# Designing a nanobody against the transporter NrtS

The surface this nanobody covers on NrtS, a nitrate/nitrite transporter from Kordiimonas, is formed by two helical stretches and the loops at either end of the target chain. The structures and outcomes described here all come from computation, and none has been tested in the lab.

The target sequence: MDKGDHDPSVWELLTARATVRRATRVGLIVGTVLVTINQWEAVSGDAPFDVLKVILTYMVPYCVSSYSAVMAYLEFNKPNTD

The starting nanobody: DVQLVESGGGLVQPGGSLRLSCAASGRTSDIYAMGWFRQAPGKAREFVVAIFDSGMIVDAVSLEGRFTISRDNAKNTVYLQINSLRPEDTAVYYCASRAAYIDEDSGEPRDERYWGQGTLVTVSS

Folding the sequences together gives this model.
């Protein structure tokens, strides 16, 4: 980050449109695949869903994608190597 | 080295649209990310948006999604589409790129950010 540049907060990066759009898409795709695999009995109707695990199964990939956006920003704005 | 040349700036009316271009030349194979900053008169330069080789895009929340970045890898050119222009979008827009390489003389890894000259966008009120 060059001296004098405005530096967005982590919250701003997490709520930016590209971040939210990507994290939502990744969370839905990965989360749905994992729920299908890990809770197949609930998907097929043989057992009830484990609601807490479903929530976490969607939240984790969303958070990973959001973290990736913060890391990408830092990578783009890091100081030059000497 | 990497050279960046911006184009497409000019005077536009509020509510209009503008497309900025940034063409990279030189050691373009070492570039892994390109993006845009802007600096309004009397304000600090601020990050707008960046796109990585992976296709990952990072943008700033203050832009409300009105700025869209795209890339033409065949020509090492990135574009910034600015829609619904407002007078507060008046600024000099700078292209930036990051390139990573191994310094042939020292063998040390290098990672550097390069800047263009800037292109002025004026949105008349």

Numbering is sequential along each chain rather than following an antibody scheme. At the outset, binder residues from the framework and all three CDRs surround the target's F76. CDR2 also reaches the target's A18 and R22, while CDR3 follows its polar tail, K78 to D82. Each variant is built on and compared with the parent sequence, meaning the best design so far.

1. What does Y32->I + F52->M + A96->L do? It underperforms badly in silico. In the parent, Y32 in CDR1 hydrogen-bonds to the target's E75, F52 in CDR2 lies against A72 and E75, and A96 in CDR3 touches F76. The model cannot place the variant reliably, and any of these three neighboring changes could be responsible.

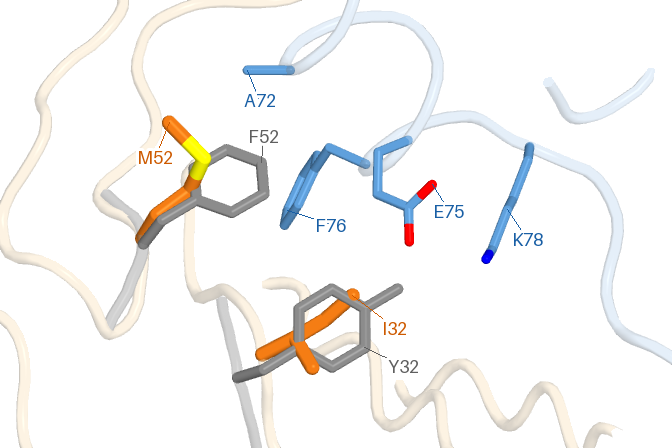
F52->M and Y32->I laid onto the parent's pose near A72, E75 and F76, with old side chains gray, new ones orange and target residues blue. The close-ups each come from a single predicted structure, whose polar contacts are dashed; the text goes by what most predictions agree on, which may be fewer bonds.

2. How does V58->W + R110->H fare? It is predicted to bind far worse. V58 in CDR2 rests on the target's Y73, and R110 in CDR3 hydrogen-bonds to the backbone of D82. No dependable pose emerges. Tryptophan may be too bulky or histidine too short, but this pair cannot tell us which.

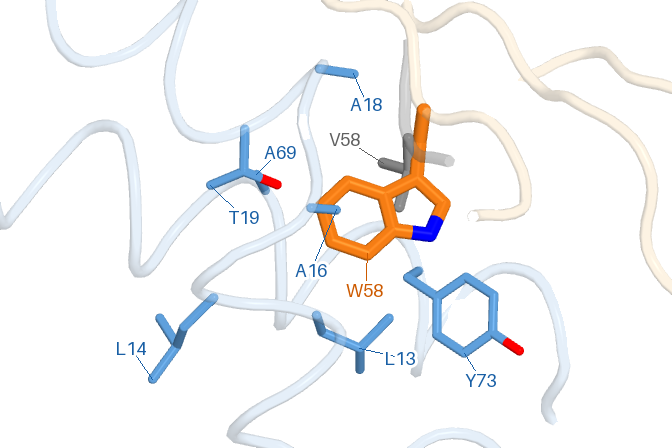
V58->W near the target's A18, A69 and Y73.

3. What about M56->Q + E104->D + R113->Q? The calculation favors it, and it becomes the parent sequence. In CDR2, M56 lay against the target's R22, S68, A69 and A72; Q56 keeps R22 and hydrogen-bonds to S68, a plausible match of polar partners. In CDR3, Q113 retains backbone links to the target's F76 and N80 but gives up arginine's salt bridge to D2 and hydrogen bond to N77. Position 104 has no lasting contact either way. The credit cannot be divided among the three.

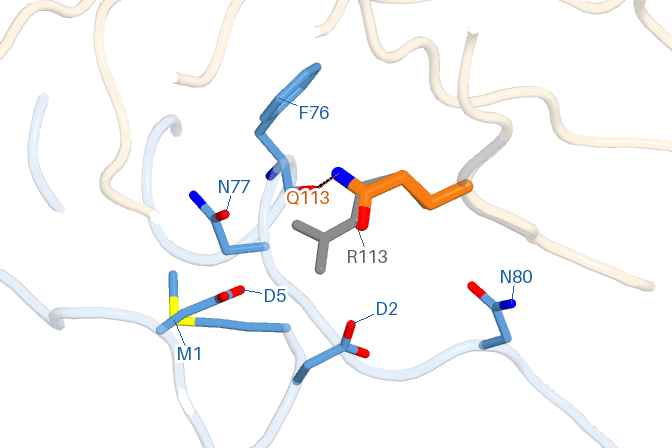
R113->Q near the target's D2, F76, N77 and N80.

4. What happens with Y32->F alone? The calculation strongly disfavors it. Y32 both leans on the target's E75 and hydrogen-bonds to it, and with the hydroxyl removed the model finds no convincing arrangement. One inference is that a large, wholly nonpolar side chain makes a poor neighbor for that carboxylate.

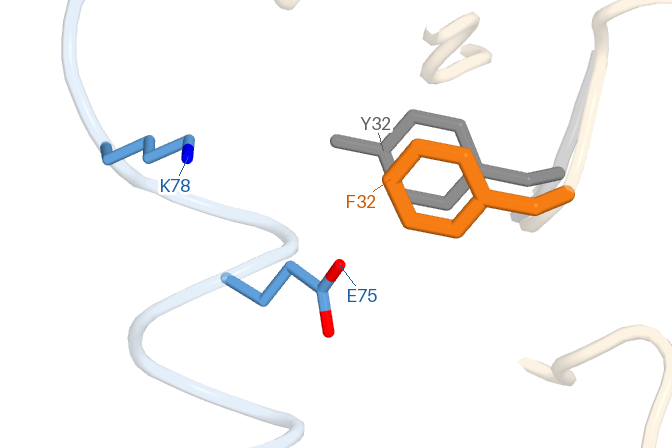
Y32->F beside the target's E75 and K78.

5. How does F52->M + D59->N + R110->P compare? It underperforms by a wide margin in silico. The parent's F52 covers the target's A72, E75 and F76, while D59 in CDR2 and R110 hydrogen-bond to the backbones of A18 and D82, respectively. The variant has no trustworthy pose, and the loss of a ring, a negative charge or an arginine could each matter.

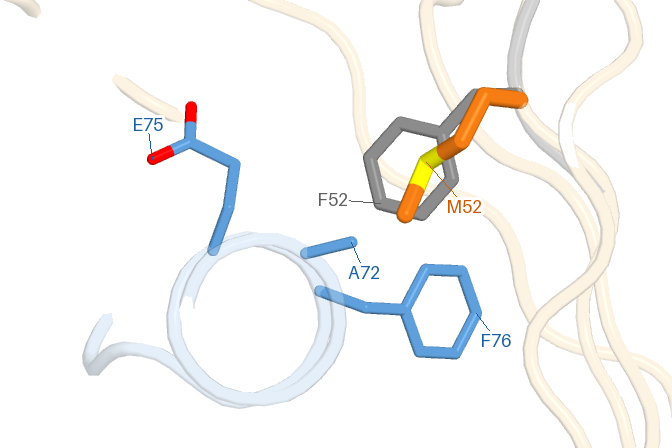
F52->M laid onto the parent's pose near the target's A72, E75 and F76.

6. What comes of F52->L + V58->L + D111->I? Predicted binding is much worse, with no settled pose. The leucines reshape CDR2 where it meets the target's helix from A72 to F76. In CDR3, D111 forms a salt bridge with the target's K78 and backbone hydrogen bonds with T81. Isoleucine cannot supply that charge, though its share of the loss is unknown.

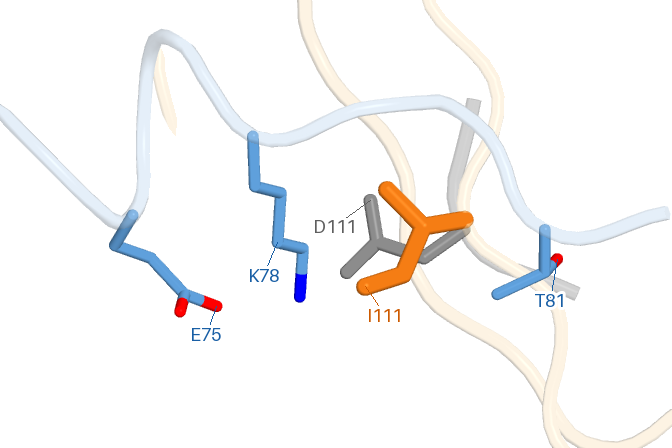
D111->I laid onto the parent's pose near the target's E75, K78 and T81.

7. What does D59->N do by itself? It is heavily disfavored by the calculation. D59 sits against the target's A18 and hydrogen-bonds to its backbone; with asparagine, the complex can no longer be modelled with confidence. The two side chains are similar in size, so the charged carboxylate is probably the better acceptor here. This change might also be enough to explain variant 5.

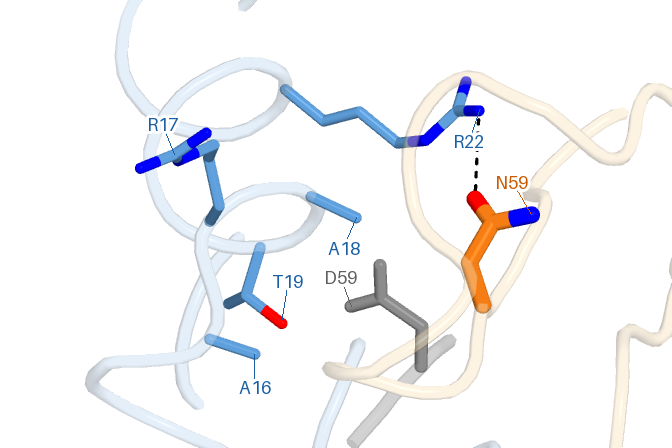
D59->N near the target's R17, A18 and R22.

8. And E112->R? It outperforms the parent in silico and is carried forward. E112 in CDR3 rests against the target's N80. Arginine keeps that contact and adds a salt bridge to D82, the target's last residue. The gain likely comes from offering a positive charge to this acidic end of the chain.

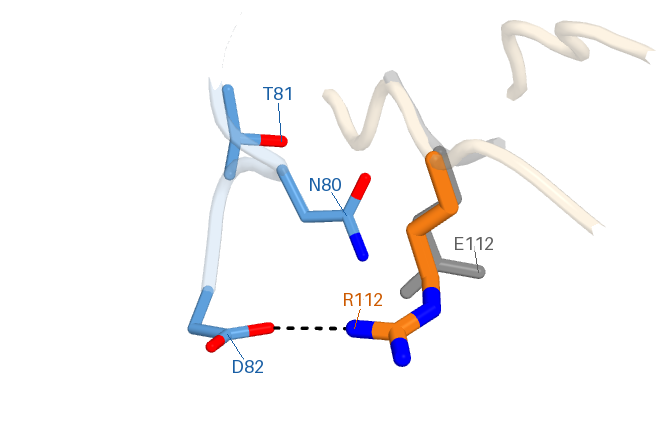
E112->R beside the target's N80, T81 and D82.

9. What is the effect of A33->F? The variant is predicted to bind far worse. A33 in CDR1 is one of the residues enclosing the target's F76, and the phenylalanine version yields no reliable complex. A second ring probably takes up room that the target's ring needs.

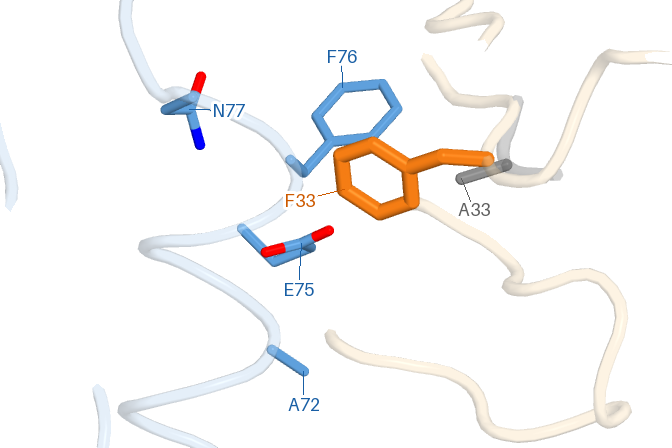
A33->F laid onto the parent's pose near the target's E75, F76 and N77.

10. Where does Y32->G + A50->V lead? It is predicted to bind better and becomes the parent sequence. Glycine gives up tyrosine's contacts with the target's E75, while V50 in CDR2 still touches F76, perhaps more snugly than alanine. Nearby, the binder's F47 loses F76 and gains P8, F52 leaves E75, V58 reaches A69, and R98 adds a hydrogen bond to the backbone of P79. Neither change is isolated, but in this setting the E75 hydrogen bond is dispensable. Beside that acid, having no side chain may be easier than having the unpaired ring of variant 4.

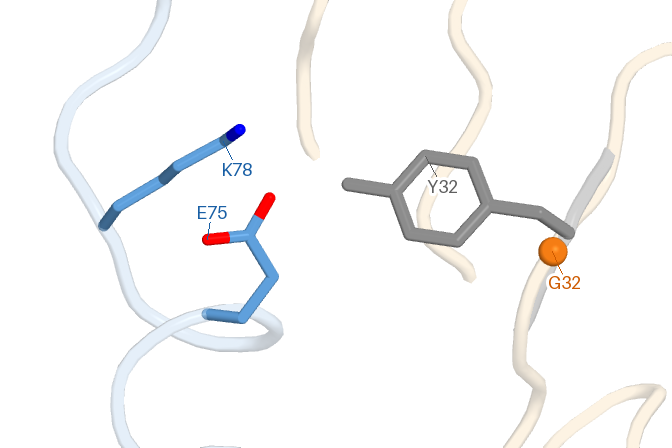
Y32->G near the target's E75 and K78.

11. What does D111->Y bring? It underperforms severely in silico, leaving no credible pose. Although D111 lies close to the like-charged E75 of the target, it also pairs with K78 and holds T81 through backbone hydrogen bonds. Tyrosine removes the charge and adds bulk, and either could unsettle CDR3's grip on the tail.

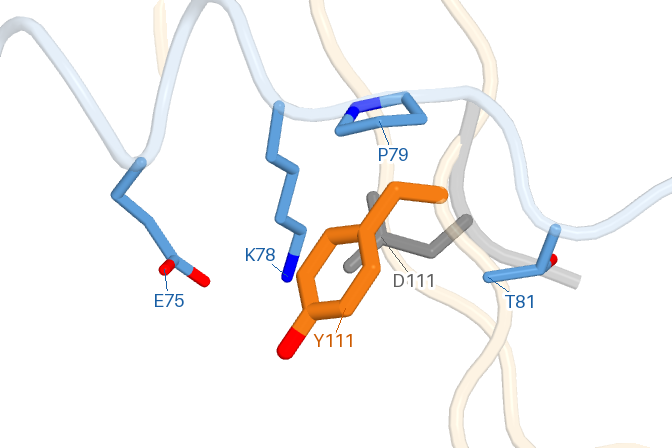
D111->Y laid onto the parent's pose near the target's E75, K78 and T81.

12. How does I57->V + S97->G + R98->Y turn out? The calculation strongly disfavors it. I57 in CDR2 touched the target's A18 and S97 in CDR3 grazed F76; neither replacement keeps a stable contact. R98 hydrogen-bonded to the backbones of the target's F76, K78 and P79, whereas Y98 lies against the target's T32 and V33 in a different pose altogether. Losing arginine's network is a plausible cause, though it is not tested alone.

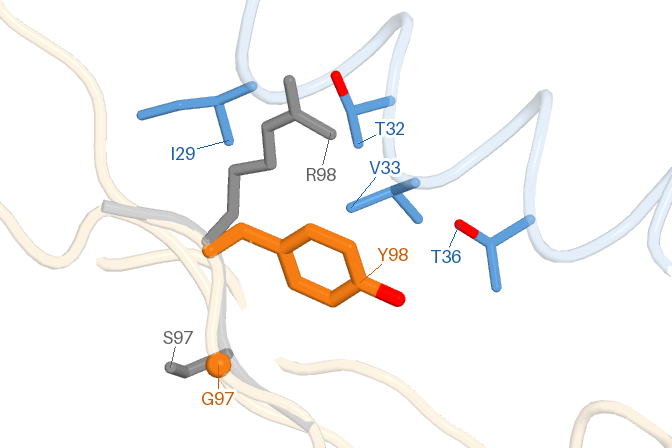
R98->Y and S97->G near the target's T32 and V33, with the parent laid onto the variant's pose.

13. What follows from F52->E + R110->N + D111->E? Binding is predicted to be much worse, and the pose is unresolved. Glutamate at 52 puts a charge where a ring met the target's nonpolar A72 and F76. Asparagine shortens the side chain that reached D82, and glutamate at 111 lengthens the partner of K78. The first looks the harshest chemically, but the effects cannot be separated.

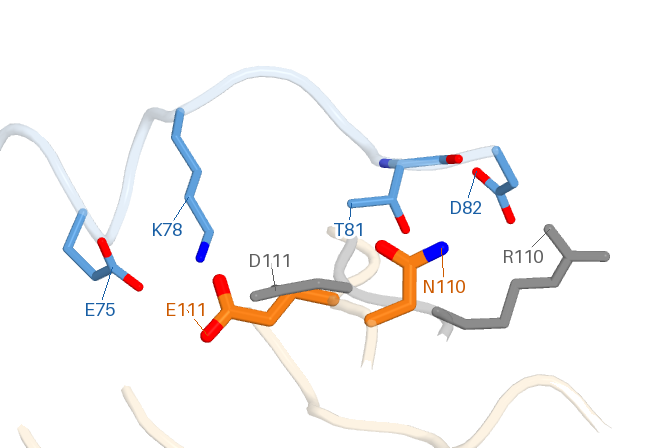
D111->E and R110->N laid onto the parent's pose near the target's K78, T81 and D82.

14. What about D59->E + R98->K? This variant falls far behind the parent in silico and cannot be placed with confidence. Both charges are preserved, so charge alone is not enough. Glutamate may overshoot the backbone of the target's A18, and lysine may be unable to span F76, K78 and P79 as arginine's broad guanidinium group does.

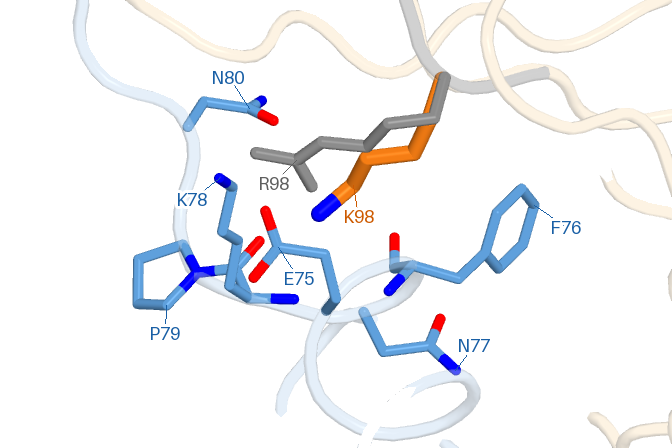
R98->K laid onto the parent's pose near the target's F76, K78 and P79.

15. How does Q56->D + P109->L + R110->K perform? It is sharply disfavored by the calculation. Q56 lies along the target's R22 and hydrogen-bonds to S68, while in CDR3, P109 brushes T81 and R110 touches D82. With no firm pose to inspect, a shorter reach at 56 and an altered CDR3 shape both remain possible explanations.

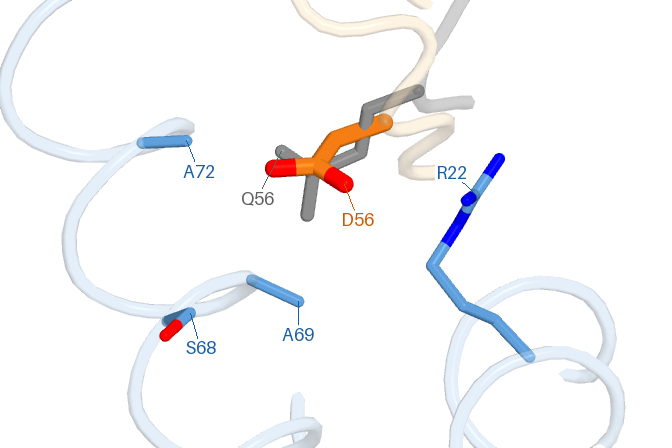
Q56->D near the target's R22, S68 and A69.

16. What does V58->W do on its own? It is predicted to bind far worse, again without a dependable pose. In this parent, V58 sits against the target's small A69, where an indole ring probably has too little room. That crowding could also account for variant 2, although the parent there was different.

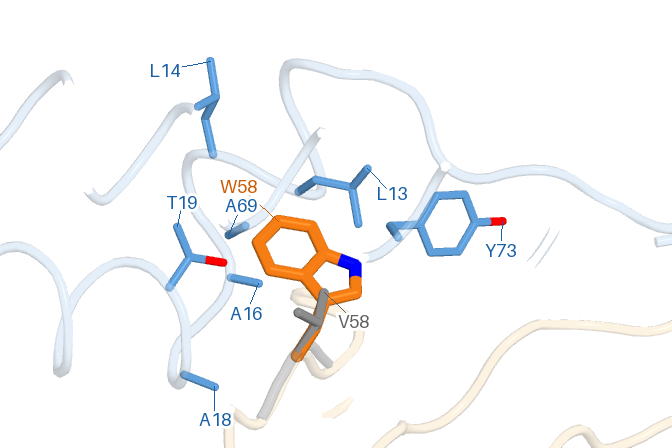
V58->W laid onto the parent's pose near the target's A18, A69 and Y73.

17. What results from S29->F + D30->G + Q56->D? It underperforms greatly in silico, and the model settles on no pose. S29 and D30 in CDR1 have no persistent target contact, so the contacts cannot explain any effect they have. Suspicion falls on Q56->D, shared with variant 15, since aspartate may not reach the target's S68, but it is never tried alone.

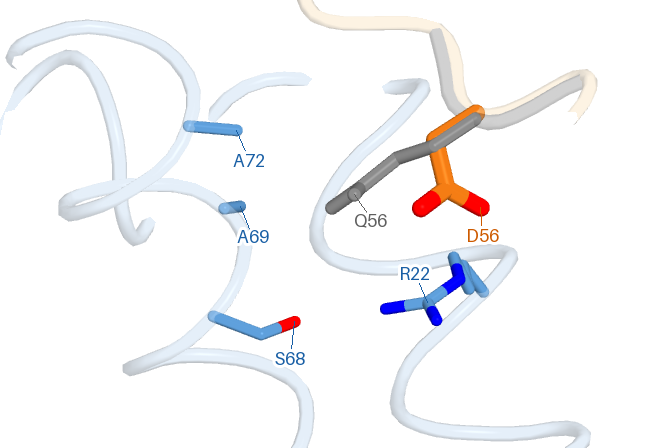
Q56->D laid onto the parent's pose near the target's R22, S68 and A69.

The best design overall is variant 10, which carries Y32->G + A50->V + M56->Q + E104->D + E112->R + R113->Q. It is predicted to bind far better than the starting nanobody, though confidence in its modelled interface is only moderate.

Its sequence: DVQLVESGGGLVQPGGSLRLSCAASGRTSDIGAMGWFRQAPGKAREFVVVIFDSGQIVDAVSLEGRFTISRDNAKNTVYLQINSLRPEDTAVYYCASRAAYIDDDSGEPRDRQYWGQGTLVTVSS

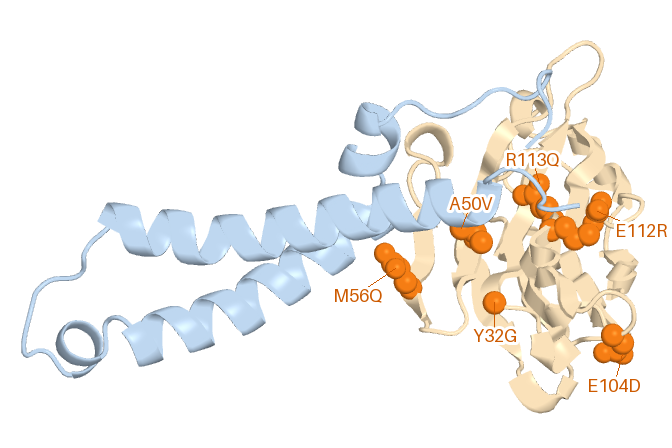
The final complex, with the target pale blue, the binder pale orange and side chains that differ from the start as orange spheres.

So what does this target want from a binder? Around its F76, the predictions favor a close-fitting nonpolar pocket: small A33, V50 and A96 together with aromatic F37 and F52. Along the target's tail, they favor R98 to hydrogen-bond to the backbone, D111 to pair with K78, and R112 to pair with D82. At the target's A18 they favor aspartate at binder position 59, with a compact valine at 58 against A69. The framework's R45 pairs with the target's D2 and D5, but is never varied.

The calculation also favors Q56 by the target's S68, Q113 by its N77, and G32, though each only as part of a combination. The clearest things to avoid, each predicted to be very costly alone, are large rings at binder positions 33, 58 and 111, phenylalanine in place of Y32, and asparagine in place of D59.